Side-chain swaps in a minibinder against a bacterial 2'-5' RNA ligase family protein

The starting design was a 71-residue minibinder with three helices, modelled against a bacterial 2'-5' RNA ligase family protein.

Target: MKIKFNPETVTLILEIDNKAIDLNIKRIEAEKLDLLEKKEFHFTIIGSKTGEEILKSLENLSKIKRNEILDKIRKTSELINWIVNPENNFYYLENSYNNPNTIFEKRKSIIQVVTIDKINEFYEKLNSLLKKQFEVPFPHITLFTNSTREETKLRWIGIYSKRHFEELNPKDI

Starting binder: QDAGMTDEERRREFFRLRRAARDRLERYPDKSGPDAEIGRQYLEGLDGDDPDAADDPLAIPDLRILLEMLA

Computed backbone of the complex, before any changes:
């Protein structure tokens, strides 16, 4: 796994090799649902929503102090030996999005639940550093997806927390 | 489409526009109206789990339209 931290957005992902993912388990279900196999796979530690909340929490600091804090976040993530364990739990999700030019977009995905052993420990350190409670993401990986918007067919459904996951009315698959 | 933009310039423009759209949405007077709802849904769908949504070919055009809509 490769740790990828983007200081401009304060996002952190664990990139994985396609060979580490077993897509065959749910391939038949994905084909019946007209879903496409994703080409790049990752686990999200800090997503875009949380990254923006972190940036907002730092907005009154000097550029130097902000960059020191961001560098501490990166270094903290690099010191963790990240271990991700896939679960035998798969869900089908649907969600709908409006776009600024009134184009309605529907997305469908199949996700797999995972555990990320050190994610709570990382968030405890993050919360202590930033003096704020940030919501821990729901550990998962998107395996198959499809969007009705042609140029973005491989867009997936973002899941920011367990509460958000439950609100999407996930279906066992 | 700015054909002369480097990848760095395009990424910088994307982050600028996304931040501007969030700020304008936060200050938009009719927060329960249809335009604000479109803005929230679009930004949620753009931000997803993908930290590098800047590579989406529709992102900059969409954000420009969203900013005009929320003007």
């Amino acid at each position: 796994m490769k740790i990828k931290f983007n200081p401009e957005t304060v996002t952190l992902i664990l990139e994985i090799d396609n060979k580490a993912i077993d897509l065959n388990i749910k391939r038949i279900e994905a084909e019946k649902l007209d879903l496409l196999e994703k080409k790049e796979f990752h686990f999200t530690i800090i997503g875009s929503k949380t990254g923006e909340e972190i940036l907002k929490s730092l907005e009154n600091l000097s550029k130097i102090k902000r960059n020191e804090i961001l560098d501490k976040i990166r270094k903290t993530s690099e010191l963790i030996n990240w271990i991700v364990n896939p679960e035998n739990n798969f869900y089908y999700l649907e969600n709908s999005y409006n776009n600024p030019n009134t184009i309605f977009e529907k997305r469908k995905s199949i996700i797999q639940v995972v555990t990320i052993d050190k994610i709570n420990e990382f968030y405890e350190k993050l919360n202590s550093l930033l003096k704020k409670q940030f919501e821990v993401p729901f550990p998962h990986i998107t395996l198959f997806t499809n969007s009705t918007r042609e140029e973005t067919k491989l867009r997936w459904i973002g899941i920011y927390s367990k509460r958000h996951f439950e609100e999407l009315n996930p279906k066992d698959i | 489409q700015d054909a002369g933009m480097t990848d760095e310039e395009r990424r910088r423009e994307f982050f600028r526009l996304r931040r501007a759209a969030r700020d304008r949405l936060e200050r938009y007077p009719d927060k329960s109206g249809p335009d604000a709802e479109i803005g929230r849904q679009y930004l949620e769908g753009l931000d997803g789990d993908d930290p590098d949504a800047a590579d989406d070919p529709l992102a900059i055009p969409d954000l420009r339209i969203l900013l005009e809509m929320l003007a």

Helix 1 formed salt bridges with the target's Glu8, Glu52 and Lys56. Helices 2 and 3 flanked the target's stretch from Asn98 to Pro100, while the acidic loop between them reached its His42, Arg155 and Trp156. All structures and effects described here were computed, not measured.

Each step modified the parent, meaning the best design up to that point. Swapped residues always belong to the binder.

1. The first step was D49S+P57E. Asp49 had hydrogen-bonded to the target's His140 and His42 backbone, while Pro57 had grazed its Glu151. Grafting the pair onto the parent left its predicted grip about the same, so the parent stayed. Ser49 only brushed the target's Ile13 and Trp156, and Glu57 found no lasting partner. Asp49's hydrogen bonds looked dispensable, although the swaps could have offset each other.

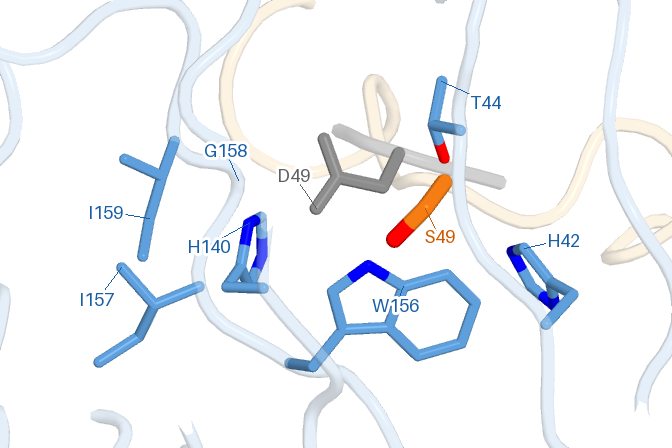
D49S near the target's His42, His140 and Trp156, with the old side chain gray, the new one orange and target residues blue. These views use one predicted model apiece and draw its polar contacts as dashes; some don't hold up in repeat predictions, and the text doesn't count them.

2. D50E lengthened a loop residue that rested against the target's Trp156. With this swap, the modelled complex was about as stable as before, and the parent was retained. Glu50 kept that contact and reached the target's Lys38 for a salt bridge, but hydrogen bonds lost along binder helix 2 may have cancelled the gain.

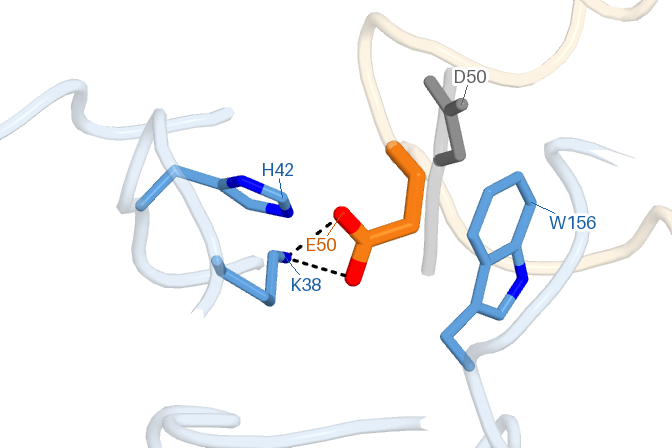
D50E with the target's Lys38, His42 and Trp156.

3. F15V shrank a helix 1 residue lying against the target's Thr9. Basically, it pushed predicted binding upward, and this became the parent. Valine still touched Thr9, while the binder's Ile38 and Met69 gained packing against the target's Asn99 and Pro100, respectively. Removing the ring perhaps let the whole binder settle better.

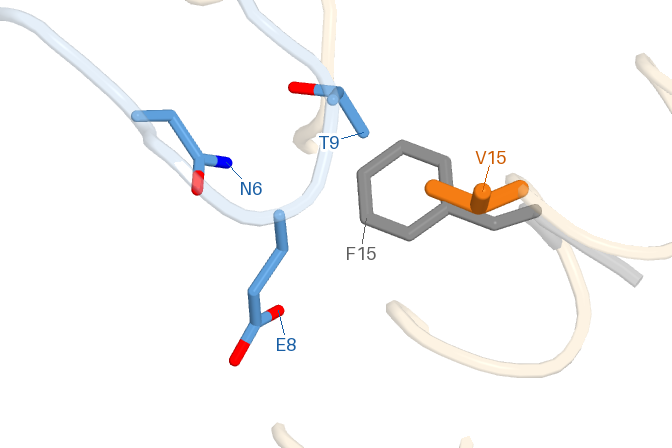
F15V beside the target's Asn6, Glu8 and Thr9.

4. I65L altered a helix 3 residue packed against the target's Pro100 and Asn101. It rendered the binder no more or less sticky in the prediction and was set aside. Leucine made the same contacts, suggesting that either branching pattern could cover this patch.

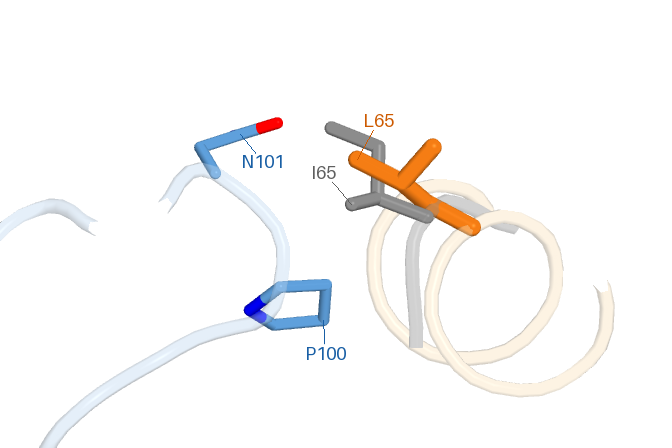
I65L with the target's Pro100 and Asn101.

5. L46Y replaced a helix 2 leucine that only skimmed the target's Arg155. The modelled interaction was undermined, and the swap was dropped. Tyr46 bonded to the target's Ser48 through its backbone alone, while the binder's Glu44 and Asp47 lost hydrogen bonds. The ring may have displaced helix 2 without adding contacts itself.

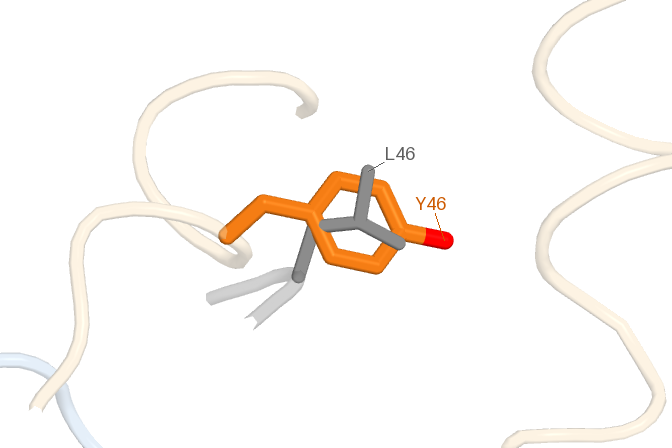
L46Y, with no target residue near enough to be drawn.

6. D47E extended a helix 2 residue hydrogen-bonded to the side chain and backbone of the target's Ser48. Predicted grip was essentially unchanged, so aspartate stayed. Glu47 preserved those bonds and leaned on the target's Tyr160. Apparently either length could place a carboxylate suitably.

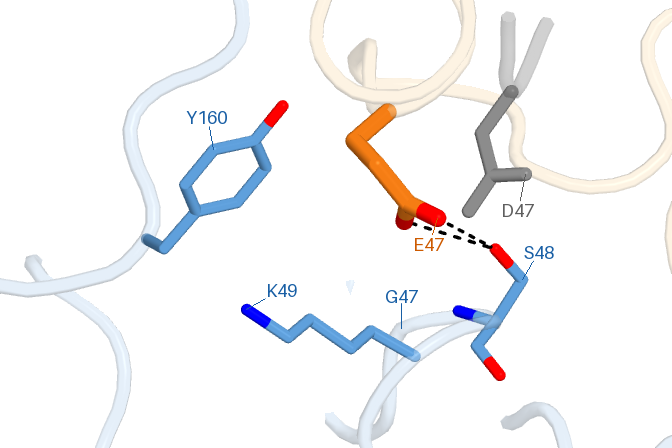
D47E among the target's Ser48, Lys49 and Tyr160.

7. M69R put a charge on helix 3 where methionine had touched the target's Pro100. The complex was expected to be about as stable, and the parent stood. Arg69 kept the packing and hydrogen-bonded to Pro100's backbone, a bond that may have been worth little in competition with water.

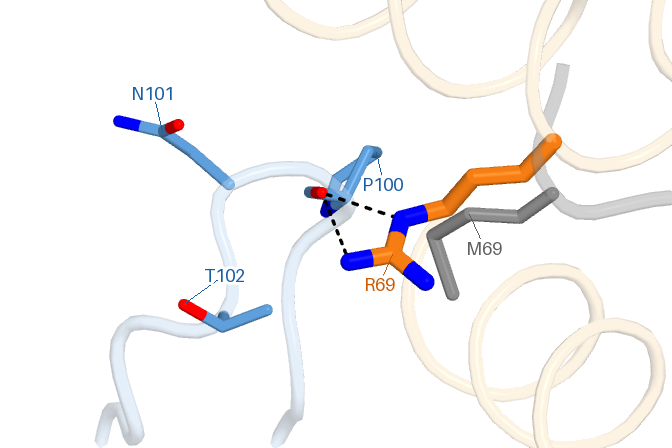
M69R near the target's Pro100, Asn101 and Thr102.

8. G48E added a side chain to helix 2 where glycine had lightly touched the target's Trp156. This pushed computed binding downward, so glycine remained. Glu48 packed and hydrogen-bonded against the target's Thr44, but the binder's Pro51 left target Thr11 and its Asp52 came near the like-charged target Glu40. Making room for glutamate probably shifted the adjoining loop.

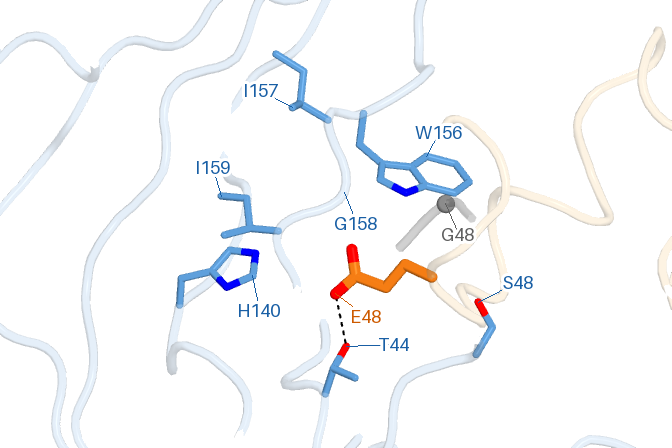
G48E near the target's Thr44, His140 and Trp156, with the old binder overlaid on the new pose.

9. P57F replaced a loop proline resting on the target's Glu151. The binder was predicted to be far less sticky, and the swap was discarded. Phe57 made no consistent contact, and the binder's Val15, Ile38 and Gln41 lost interactions. Since glutamate had been tolerated here alongside D49S, the bulky ring was a likelier culprit than the loss of proline.

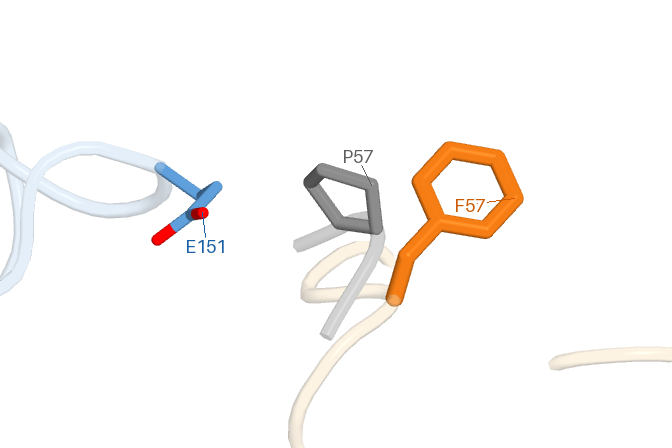
P57F beside the target's Glu151.

10. E26W changed a helix 1 residue that, in this parent, only grazed the target's Lys56. The swap weakened the modelled interaction and was not kept. Trp26 found no stable partner, and the distant salt bridge from binder Asp56 to target Arg155 disappeared. Losing an acid near lysine may have mattered, but local contacts explained little.

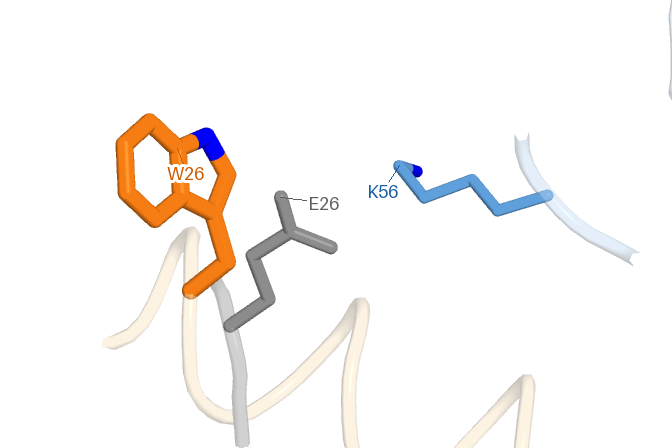
E26W with the target's Lys56.

11. D62E lengthened a helix 3 acid that touched the target's Pro100 and formed a salt bridge with its Arg149. Adding it improved the predicted grip, giving a new parent. Glu62 retained both contacts and hydrogen-bonded to the target's Asn101. The extra methylene plausibly let it reach both polar partners.

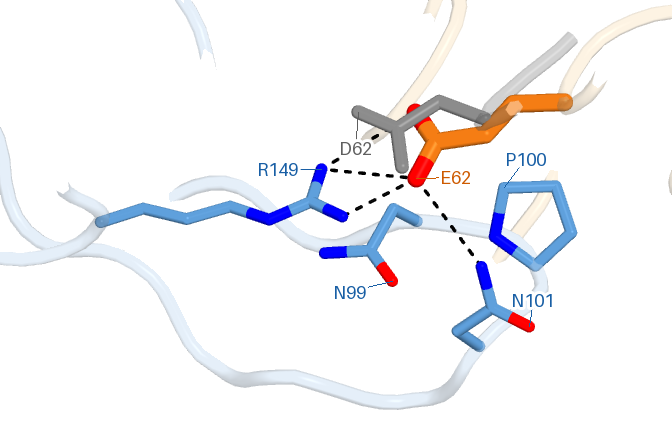
D62E among the target's Pro100, Asn101 and Arg149.

12. Y42H swapped the helix 2 ring that lay across the target's Asn98, Asn99 and Pro100. The modelled complex became much less stable, so the parent was kept. His42 on the binder still touched Asn99 and Pro100 but lost Asn98. A smaller, more polar ring probably covered this surface poorly.

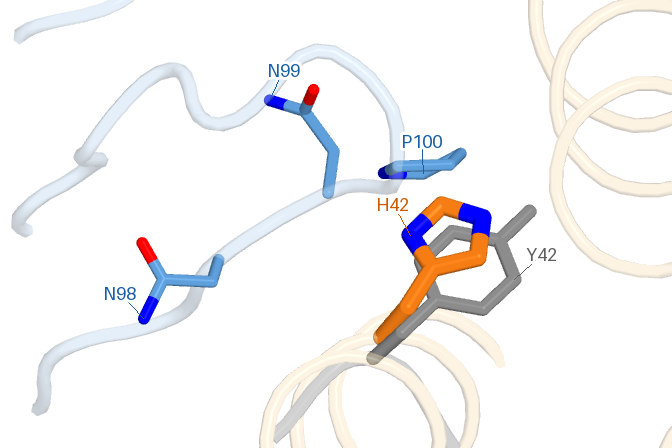
Y42H against the target's Asn98, Asn99 and Pro100.

13. D50Q removed the charge from a loop residue now touching the target's His42 and Trp156. Predicted binding basically went nowhere, and aspartate stayed. Gln50 kept only the Trp156 contact. Together with step 2, this suggested that neither charge nor exact length mattered much here.

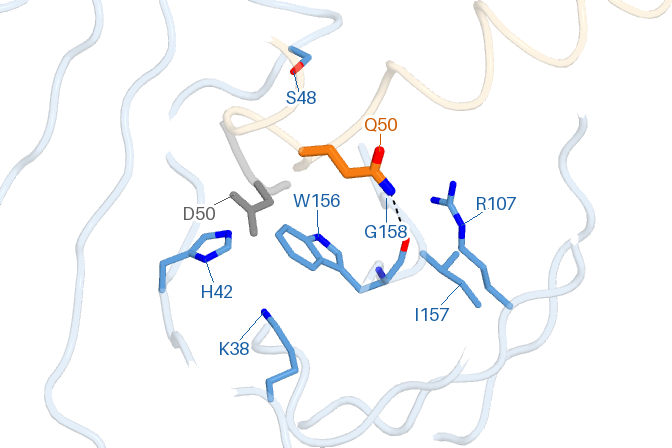
D50Q near the target's Lys38, His42 and Trp156.

14. Next came Y42L+D49G. Tyr42 had covered the target's Asn98 through Pro100, and Asp49 had hydrogen-bonded to its His42, Thr44, His140 and Ile159. The pair made the binder stickier in the prediction and was carried forward. Leu42 packed against Pro100 and formed a backbone-to-backbone hydrogen bond with Asn98, while Gly49 merely brushed the target's Arg155 and Trp156. Leucine may have fitted the proline well, or glycine may have relaxed the loop, but neither was tested alone.

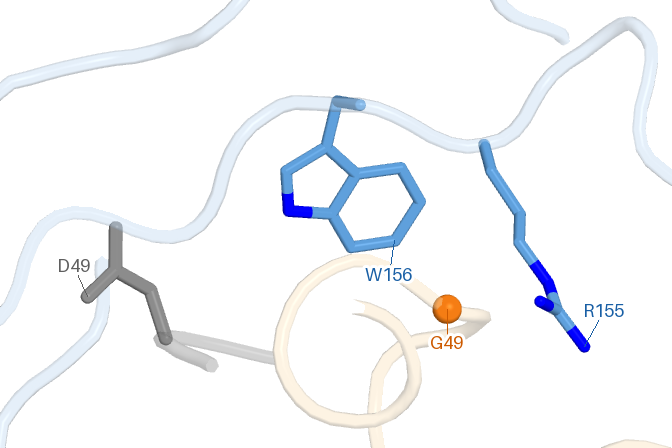
D49G near the target's Arg155 and Trp156, with the old binder overlaid on the new pose.

15. R18K changed a helix 1 arginine that hydrogen-bonded to the target's Ser48 and met its Glu52 through packing and a salt bridge. The computed interaction was badly undermined, so arginine was retained. Lys18 held on to Glu52 but lost Ser48. Arginine's broad guanidinium group could apparently span both partners in a way lysine's amine could not.

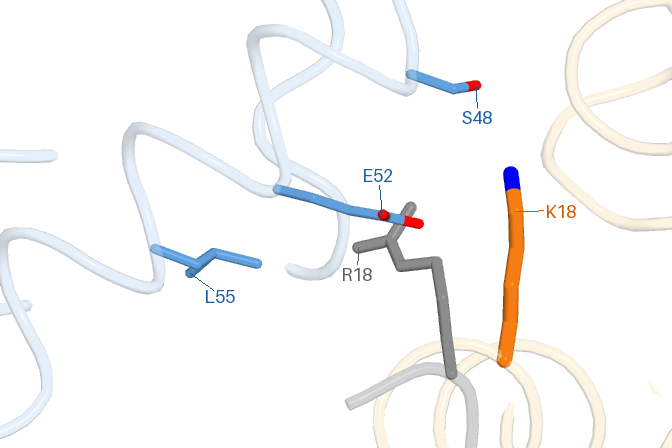
R18K with the target's Ser48, Glu52 and Leu55.

16. L42V+D56G changed the leucine contacting the target's Asn98 and Pro100, along with the loop aspartate paired with its Arg155. Together they greatly loosened the predicted grip and were not adopted. Val42 touched the target's Asn99 and Pro100 but lacked the backbone bond to Asn98. Gly56 made no lasting contact, though the binder's Asp55 took over Arg155. Either valine's shorter reach or a floppier loop could have been responsible.

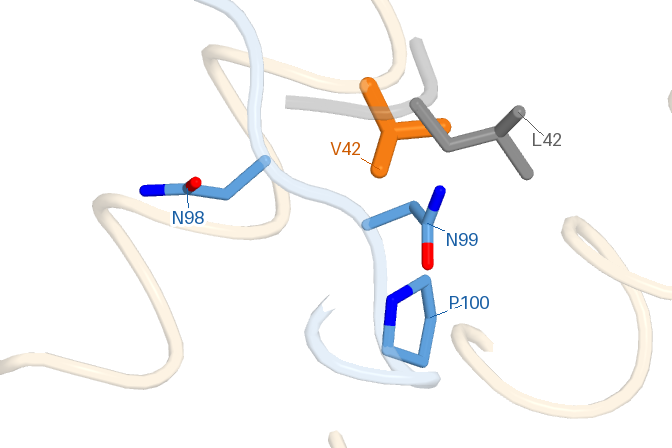
L42V against the target's Asn98, Asn99 and Pro100.

The best design overall came from step 14 and carried F15V+Y42L+D49G+D62E. It was predicted to bind far better than the start, with a confidently modelled interface.

Final binder: QDAGMTDEERRREFVRLRRAARDRLERYPDKSGPDAEIGRQLLEGLDGGDPDAADDPLAIPELRILLEMLA

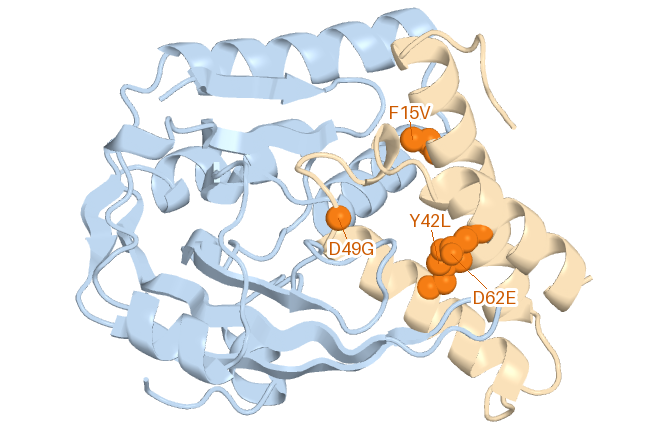
The final complex, with the target pale blue, the binder pale orange and side chains differing from the start as orange spheres.

For this target, the predictions favored nonpolar cover around its Pro100, supplied by binder positions 38, 42, 65 and 66. Leucine at 42 did best, though only tested together with Gly49. Nearby, they favored glutamate at binder position 62, facing the target's Arg149. On helix 1, they favored valine over phenylalanine at 15, against the target's Thr9, and arginine at 18 to span its Ser48 and Glu52.

The binder's Arg22, Asp47 and Asp56 also held polar contacts with the target's Glu52, Ser48 and Arg155, respectively, although their individual importance was not established. Binder positions 47, 50, 65 and 69 tolerated the alternatives tried without predicted gain. The predictions argued against large aromatics at 26, 46 and 57, glutamate in place of Gly48, lysine at 18, histidine at 42, and Val42 combined with Gly56.